Engineer: The target is a carrier domain-containing protein from Streptosporangiales. Its site spans helices and loops, with exposed hydrophobic side chains bordered by mostly acidic ones.

Target sequence: MTAVPDPGPHADLRRWLIERVAVYLRRPPAEIDPTVKLRAYGLDSIHALSLCVDVEEAVGLLVEPTLAWDHPTIDDIAAHLADLLSGDRTGQGPADTD

Starting minibinder: SNPAEEAAIIADQRMIIDIFKELIPLLAEWVKKVQGDPKGIKDAEKIIKKALKYVEKQLKKARPATRKDFEELVKALRKLLKEVRALQ

Backbone model:
């Protein structure tokens, strides 16, 4: 009933990621909870790298192959991609925090 | 830098090494499976190139404690890249 909350500024990214992960896991998108760690669903390292390639091709962003380890949930990944797309800083120092 | 910062950098680099050590045998298995599949070969090459570029970048900033492990990862990824390119 309350299945459509206000998705916020990166809802398109979250939806897209859910659909990609659903394909990798061979599960319906409705069963994929974006707050659950991807490794808890059994996402393997090849799936994680395939996601990086899919993100680069679909969104035009260069992402590190450690994406799904650094950002373990779909929500984490969506937030990271949204930050990259906006060009906004996260509030930490530029290069020294990486 | 101070010893606590150095230890944190090394710990982060060891975590990266562990991730890629897990990944290498999976990539090797994938290269074998894509034989005769032109799209799969191209996809595997793309992913191996991305992994190699990243590990080469990490090797450039590797501390002495982690440098050899990154060198071994680079060697393994270069070998896989050569193997997948030979399938084309």
């Amino acid at each position: 009933m309350t299945a459509v909350p206000d998705p916020g500024p990166h809802a398109d990214l979250r939806r897209w990621l859910i659909e990609r992960v659903a394909v990798y896991l061979r599960r319906p998108p409705a069963e994929i909870d974006p707050t659950v760690k991807l490794r808890a669903y059994g996402l393997d390292s090849i799936h994680a790298l395939s996601l990086c390639v899919d993100v680069e091709e679909a969104v035009g962003l260069l992402v590190e192959p450690t994406l799904a380890w650094d950002h373990p949930t779909i929500d984490d990944i969506a937030a990271h991609l949204a930050d990259l797309l906006s060009g906004d800083r996260t509030g930490q120092g530029p290069a020294d925090t990486d | 830098s101070n010893p606590a910062e150095e230890a944190a950098i090394i710990a982060d680099q060891r975590m990266i090494i562990d991730i890629f050590k897990e990944l290498i045998p999976l990539l090797a298995e994938w290269v074998k499976k894509v034989q005769g599949d032109p799209k799969g070969i191209k996809d595997a090459e793309k992913i191996i190139k991305k992994a190699l570029k990243y590990v080469e970048k990490q090797l450039k900033k590797a501390r002495p404690a982690t440098r050899k492990d990154f060198e071994e990862l680079v060697k393994a990824l270069r070998k896989l890249l050569k193997e997948v390119r030979a399938l084309q």

Analyst: Every structure and effect here is computed, with no lab measurement behind it. The binder's first helix covers target Ile46 and Trp69, while its second runs past target Val53 and Pro65.

Engineer: Binder Phe20, in the first helix, only grazes target Pro65. What consequence does p.Phe20Gln have for binding?

Analyst: Predicted binding becomes weaker. No reliable pose emerges, so the cause is uncertain, but the ring may matter more than its faint contact suggests.

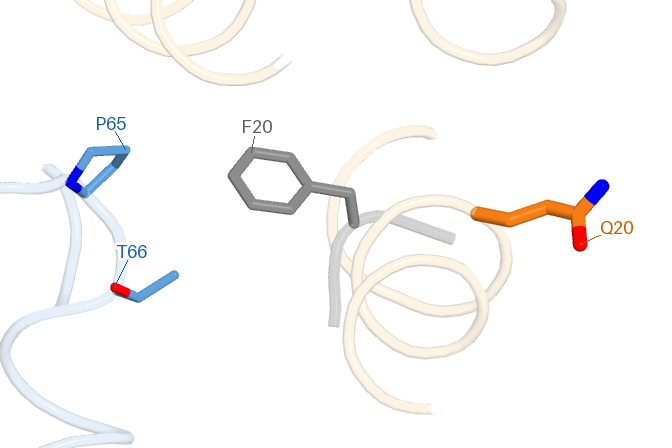
Binder p.Phe20Gln overlaid on the earlier pose, with the old side chain gray, the new one orange, and target Pro65 and Thr66 blue. The close-ups each come from a single predicted structure, whose polar contacts are dashed; the text counts only contacts that most of the models share.

Engineer: Binder Lys46, in the second helix, rests against target Val53 and pairs with target Glu57. Suppose p.Lys46Arg is introduced. What happens?

Analyst: Probably little change in modelled binding, so lysine stays. Arginine keeps both partners, suggesting that either positive side chain serves.

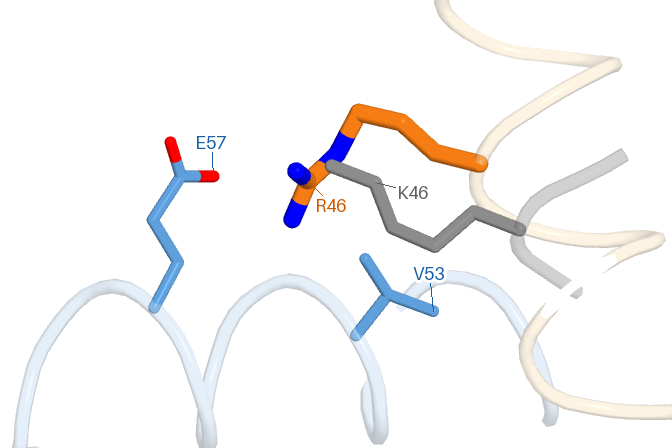
Binder p.Lys46Arg beside target Val53 and Glu57.

Engineer: Binder Asp12, in the first helix, has no lasting contact with the target. Is p.Asp12Arg a stronger binder, a weaker one, or no change?

Analyst: A far stronger binder in the prediction, and the new running best. Arg12 hydrogen-bonds to target Thr66 and forms a salt bridge with target Asp70, so reversing the charge probably suits this acidic patch. Contacts also shift along the binder's second helix, where Tyr54 gains a hydrogen bond to target Glu64.

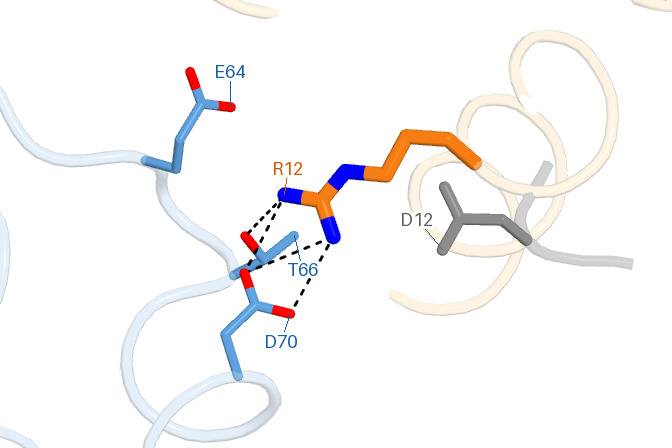
Binder p.Asp12Arg with target Glu64, Thr66 and Asp70.

Engineer: Binder Glu22, in the first helix, pairs with target Arg39 and hydrogen-bonds to target Ser45. If the running best acquires p.Glu22Phe, which way does binding move?

Analyst: Sharply downward, by prediction. The variant has no dependable pose; a bulky ring may fit poorly at this polar spot.

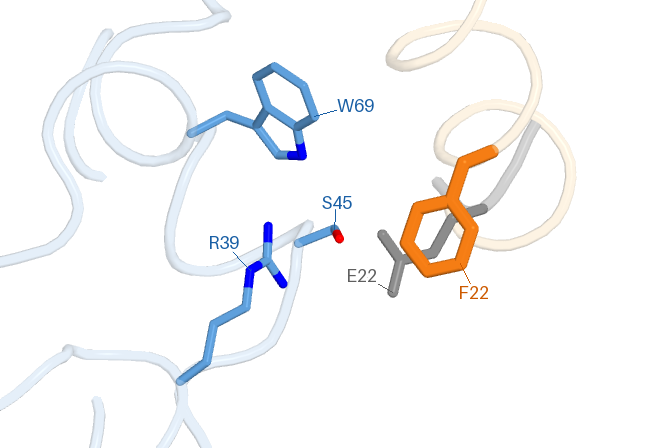
Binder p.Glu22Phe with target Arg39, Ser45 and Trp69.

Engineer: Binder Tyr54 lies against target Glu64 and Pro65, hydrogen-bonding to the former. Tell me what p.Tyr54His does to affinity.

Analyst: It lowers predicted affinity. Histidine keeps only the contact with target Pro65, perhaps because it lacks tyrosine's reach toward the glutamate.

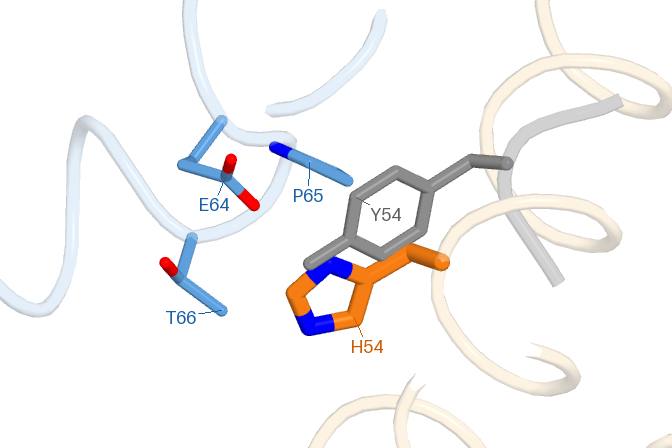
Binder p.Tyr54His near target Glu64, Pro65 and Thr66.

Engineer: Binder Leu23, in the first helix, sits against target Ser45 and Ile46, and binder Lys46 still meets target Val53 and Glu57. Rate p.Leu23Phe with p.Lys46Arg as positive, negative or null.

Analyst: Strongly negative for computed affinity. Both positions keep their partners, and Phe23 also reaches target Leu49, so the contacts don't explain it. Since p.Lys46Arg alone is neutral in the starting design, suspicion falls on the ring's bulk.

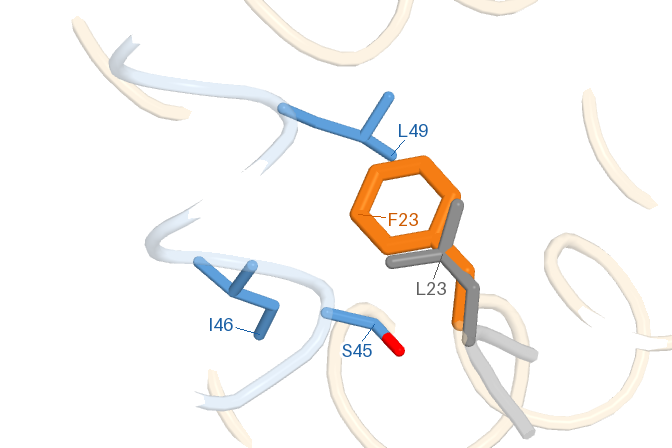
Binder p.Leu23Phe among target Ser45, Ile46 and Leu49.

Engineer: Binder Arg12 engages target Thr66 and Asp70, while binder Ile16, a turn along, brushes that threonine. What follows from p.Arg12Asn with p.Ile16Leu?

Analyst: Modelled binding becomes much weaker. Asn12 holds neither partner, Leu16 remains marginal, and binder Tyr54 loses its hydrogen bond. Losing arginine's charge and length is the likely cause, though the substitutions aren't separated.

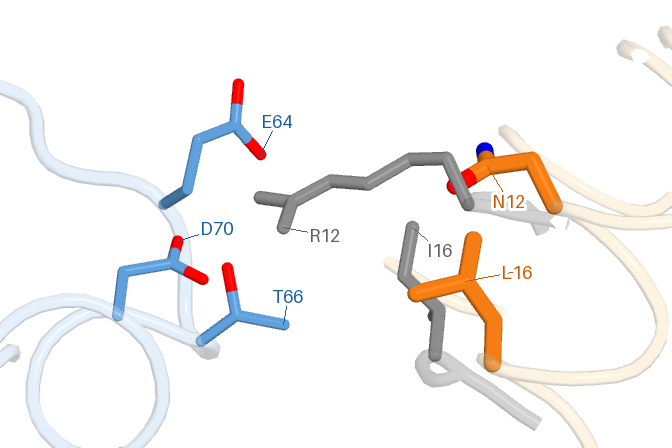
Binder p.Arg12Asn and p.Ile16Leu with target Glu64, Thr66 and Asp70.

Engineer: Binder Lys50, in the second helix, touches target Val53 and pairs with target Glu56. Suppose p.Lys50Trp goes in?

Analyst: Binding is expected to weaken. Tryptophan spreads over target Leu49, Cys52, Val53 and Pro65, but a hydrogen bond replaces the salt bridge. The extra packing apparently cannot repay the lost charge.

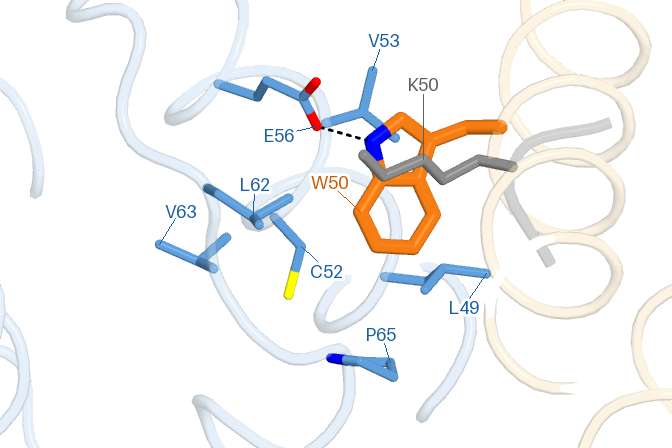
Binder p.Lys50Trp amid target Leu49, Cys52, Val53, Glu56 and Pro65.

Engineer: Binder Glu22 meets target Arg39 and Ser45, and binder Leu23 meets target Ser45 and Ile46. Does p.Glu22Ile with p.Leu23Met sort as stronger, weaker or unchanged?

Analyst: A weaker predicted binder. Ile22 loses the polar contacts, and Met23 trades target Ile46 for Leu49. Either could be responsible.

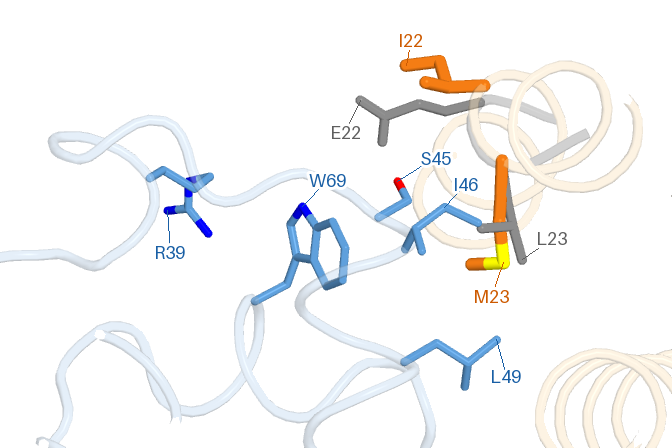
Binder p.Glu22Ile and p.Leu23Met near target Arg39, Ser45, Ile46 and Leu49.

Engineer: In the binder's second helix, Asp43 has no regular partner, while Leu49, Ser50 and Val53 of the target contact binder Ile47. With p.Asp43Arg and p.Ile47Leu, where does binding move?

Analyst: Far upward in the prediction, and both join Arg12 in the running best. Arg43 forms a salt bridge with target Asp54, Leu47 keeps target Leu49 and Val53, and binder Leu23 gains a backbone hydrogen bond to target Ser45. The new charge pair plausibly helps, but this variant cannot divide the credit.

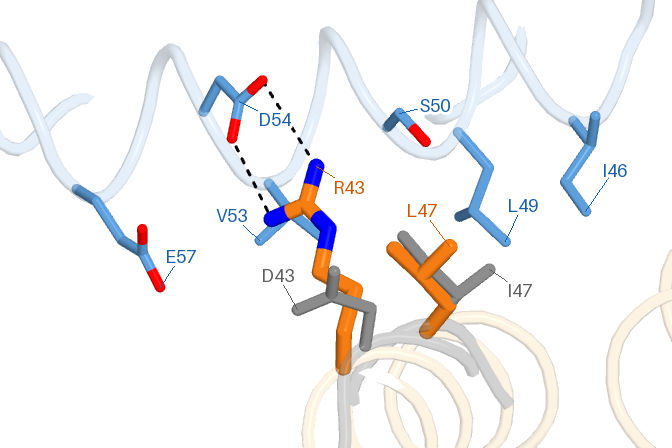
Binder p.Asp43Arg and p.Ile47Leu with target Leu49, Ser50, Val53 and Asp54.

Engineer: Binder Arg43 now pairs with target Asp54. Tell me what p.Arg43Gly does to affinity.

Analyst: It lowers computed affinity. The salt bridge disappears, and binder Glu22 ends up near the like charge of target Asp44. That supports a role for arginine, although glycine may also loosen the helix.

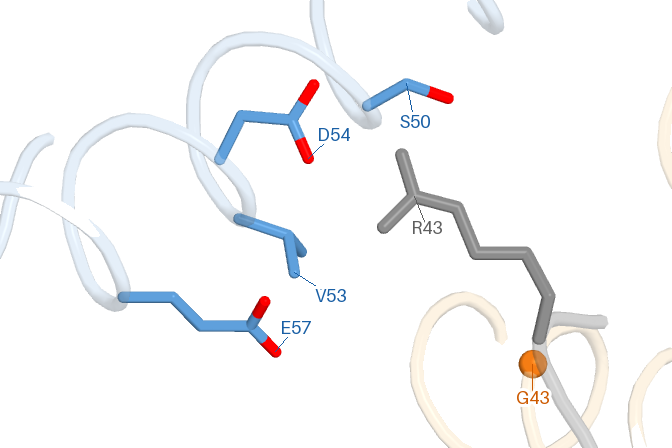
Binder p.Arg43Gly facing target Ser50, Val53, Asp54 and Glu57.

Engineer: Binder Lys53, in the second helix, makes no consistent target contact. How does p.Lys53Ala rate?

Analyst: Null for predicted affinity, most likely, and it isn't kept. Alanine finds no partner either, which suits a position outside the interface.

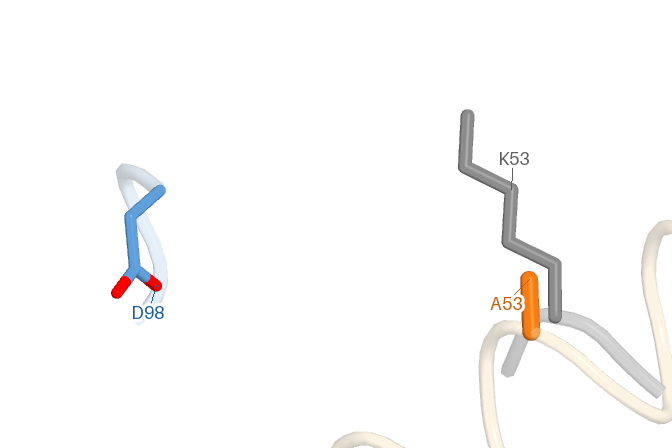
Binder p.Lys53Ala shown with target Asp98.

Engineer: In the binder's first helix, Ile19 leans on target Trp69, and Glu22 meets target Arg39 and Ser45. What consequence do p.Ile19Met and p.Glu22Asp have together?

Analyst: Predicted binding becomes weaker. Met19 adds contacts with target Ser45, Pro65 and Thr66, but the shorter Asp22 loses the salt bridge, and binder Tyr54 loses its hydrogen bond. Neither substitution can be blamed alone.

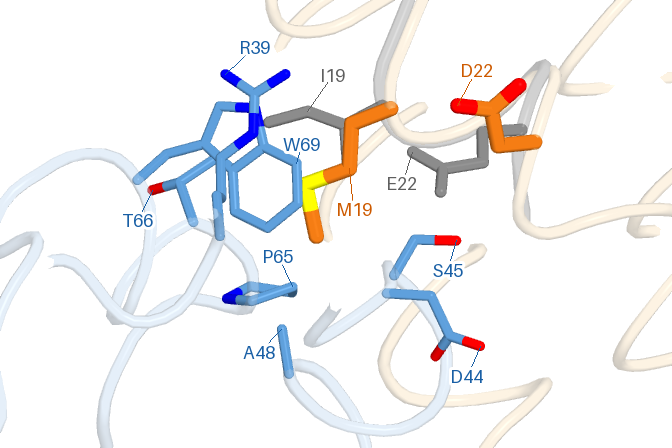
Binder p.Ile19Met and p.Glu22Asp among target Arg39, Ser45, Pro65, Thr66 and Trp69.

Engineer: Suppose binder Glu22, with those same partners, changes alone through p.Glu22Ser?

Analyst: Probably little change in computed binding, so glutamate stays. Serine hydrogen-bonds to target Ser45 without pairing with target Arg39. That salt bridge therefore looks dispensable, and its loss alone is unlikely to explain the other variants here.

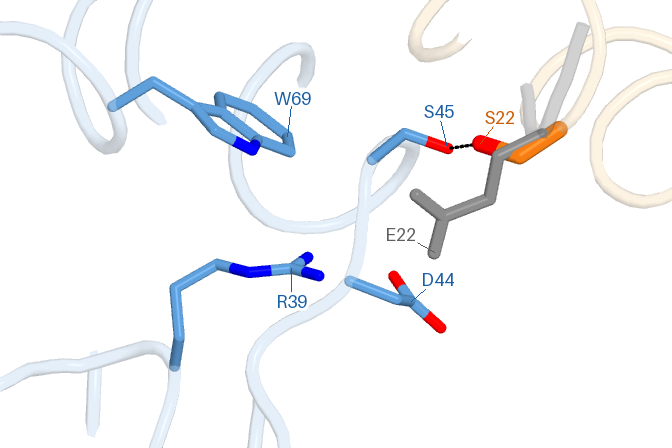
Binder p.Glu22Ser beside target Arg39, Asp44 and Ser45.

Engineer: Binder Met15, in the first helix, rests on target Thr66, and binder Arg43 pairs with target Asp54. Which bin takes p.Met15Tyr with p.Arg43His?

Analyst: Weaker binder, as modelled. Tyr15 hydrogen-bonds to the backbone of target Trp69, His43 to target Ser50, and the first helix loses contacts with target Ser45. Mostly neutral histidine gives up the salt bridge, a plausible cost, though tyrosine may contribute.

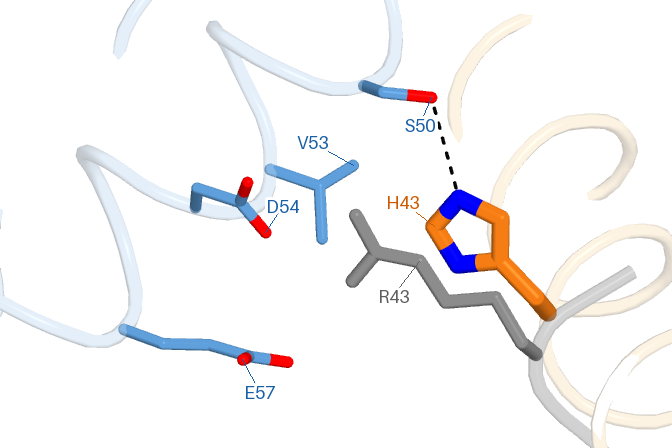
Binder p.Arg43His with target Ser50, Val53 and Asp54.

Engineer: Binder Phe20 now sits against target Pro65, and binder Glu22 still meets target Arg39 and Ser45. Which direction does binding take with p.Phe20Ala and p.Glu22Ile?

Analyst: Downward, the prediction says. Ala20 loses the proline, Ile22 only skims target Ser45, and binder Leu23 loses its backbone hydrogen bond. This fits a useful ring at position 20 without isolating it.

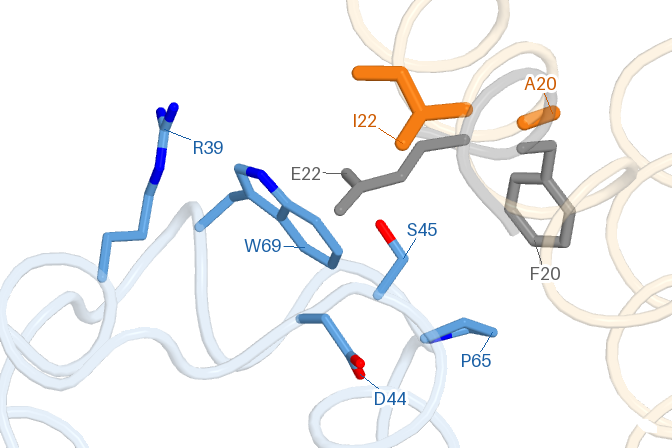
Binder p.Phe20Ala and p.Glu22Ile near target Arg39, Ser45 and Pro65.

Engineer: Binder Lys57, in the second helix, touches Thr97 in the target's tail. Tell me what p.Lys57Arg does to affinity.

Analyst: It leaves predicted affinity about unchanged and isn't kept. Arginine has no settled partner, suggesting that the tail contact matters little.

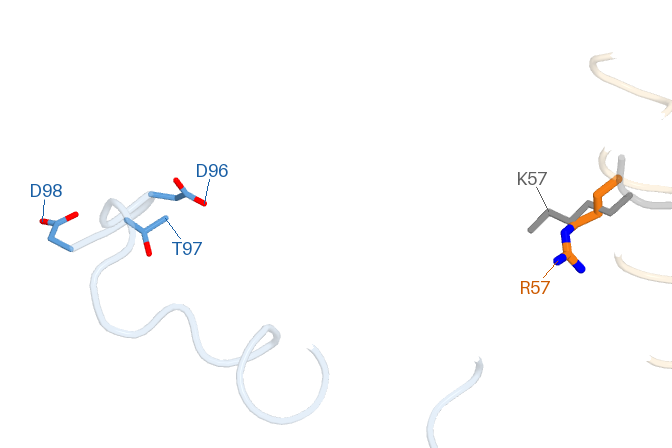
Binder p.Lys57Arg with target Asp96, Thr97 and Asp98.

Engineer: Which design is best overall?

Analyst: The one carrying p.Asp12Arg, p.Asp43Arg and p.Ile47Leu. It is predicted to bind far better than the start, with a confidently modelled interface.

Its sequence: SNPAEEAAIIARQRMIIDIFKELIPLLAEWVKKVQGDPKGIKRAEKLIKKALKYVEKQLKKARPATRKDFEELVKALRKLLKEVRALQ

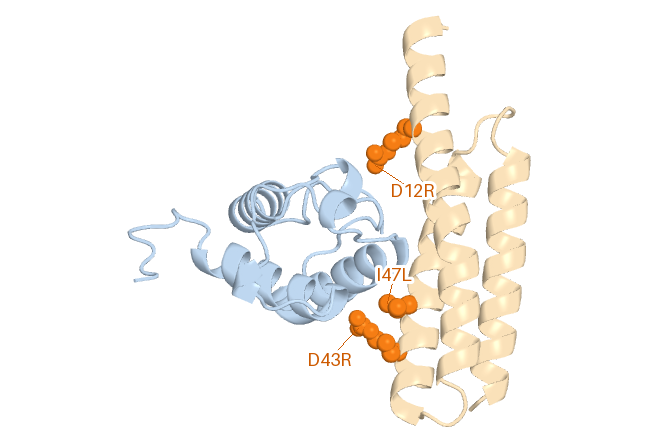
The whole final complex, with the target pale blue, the binder pale orange, and side chains that differ from the start as orange spheres.

Engineer: What does this target want from a binder?

Analyst: The predictions favor long, positive side chains facing its acidic border. Binder Arg12 pairs with target Glu64 and Asp70, binder Arg43 with target Asp54, and binder Lys50 with target Glu56. Either lysine or arginine serves at binder position 46, opposite target Glu57.

Within that border, the favored design is hydrophobic. Binder Leu23, Leu26, Leu27 and Trp30 surround target Ile46, binder Leu47 covers target Leu49 and Val53, and binder Ile19 meets target Trp69. The rings of binder Phe20 and Tyr54 are preferred at target Pro65. Binder position 22 accepts glutamate or serine, while 53 and 57 appear tolerant.

On the binder, the predictions argue against phenylalanine at 22 and probably at 23, against shrinking the side chains at 20 and 54, and against giving up positive charge at 12, 43 or 50, even for more packing.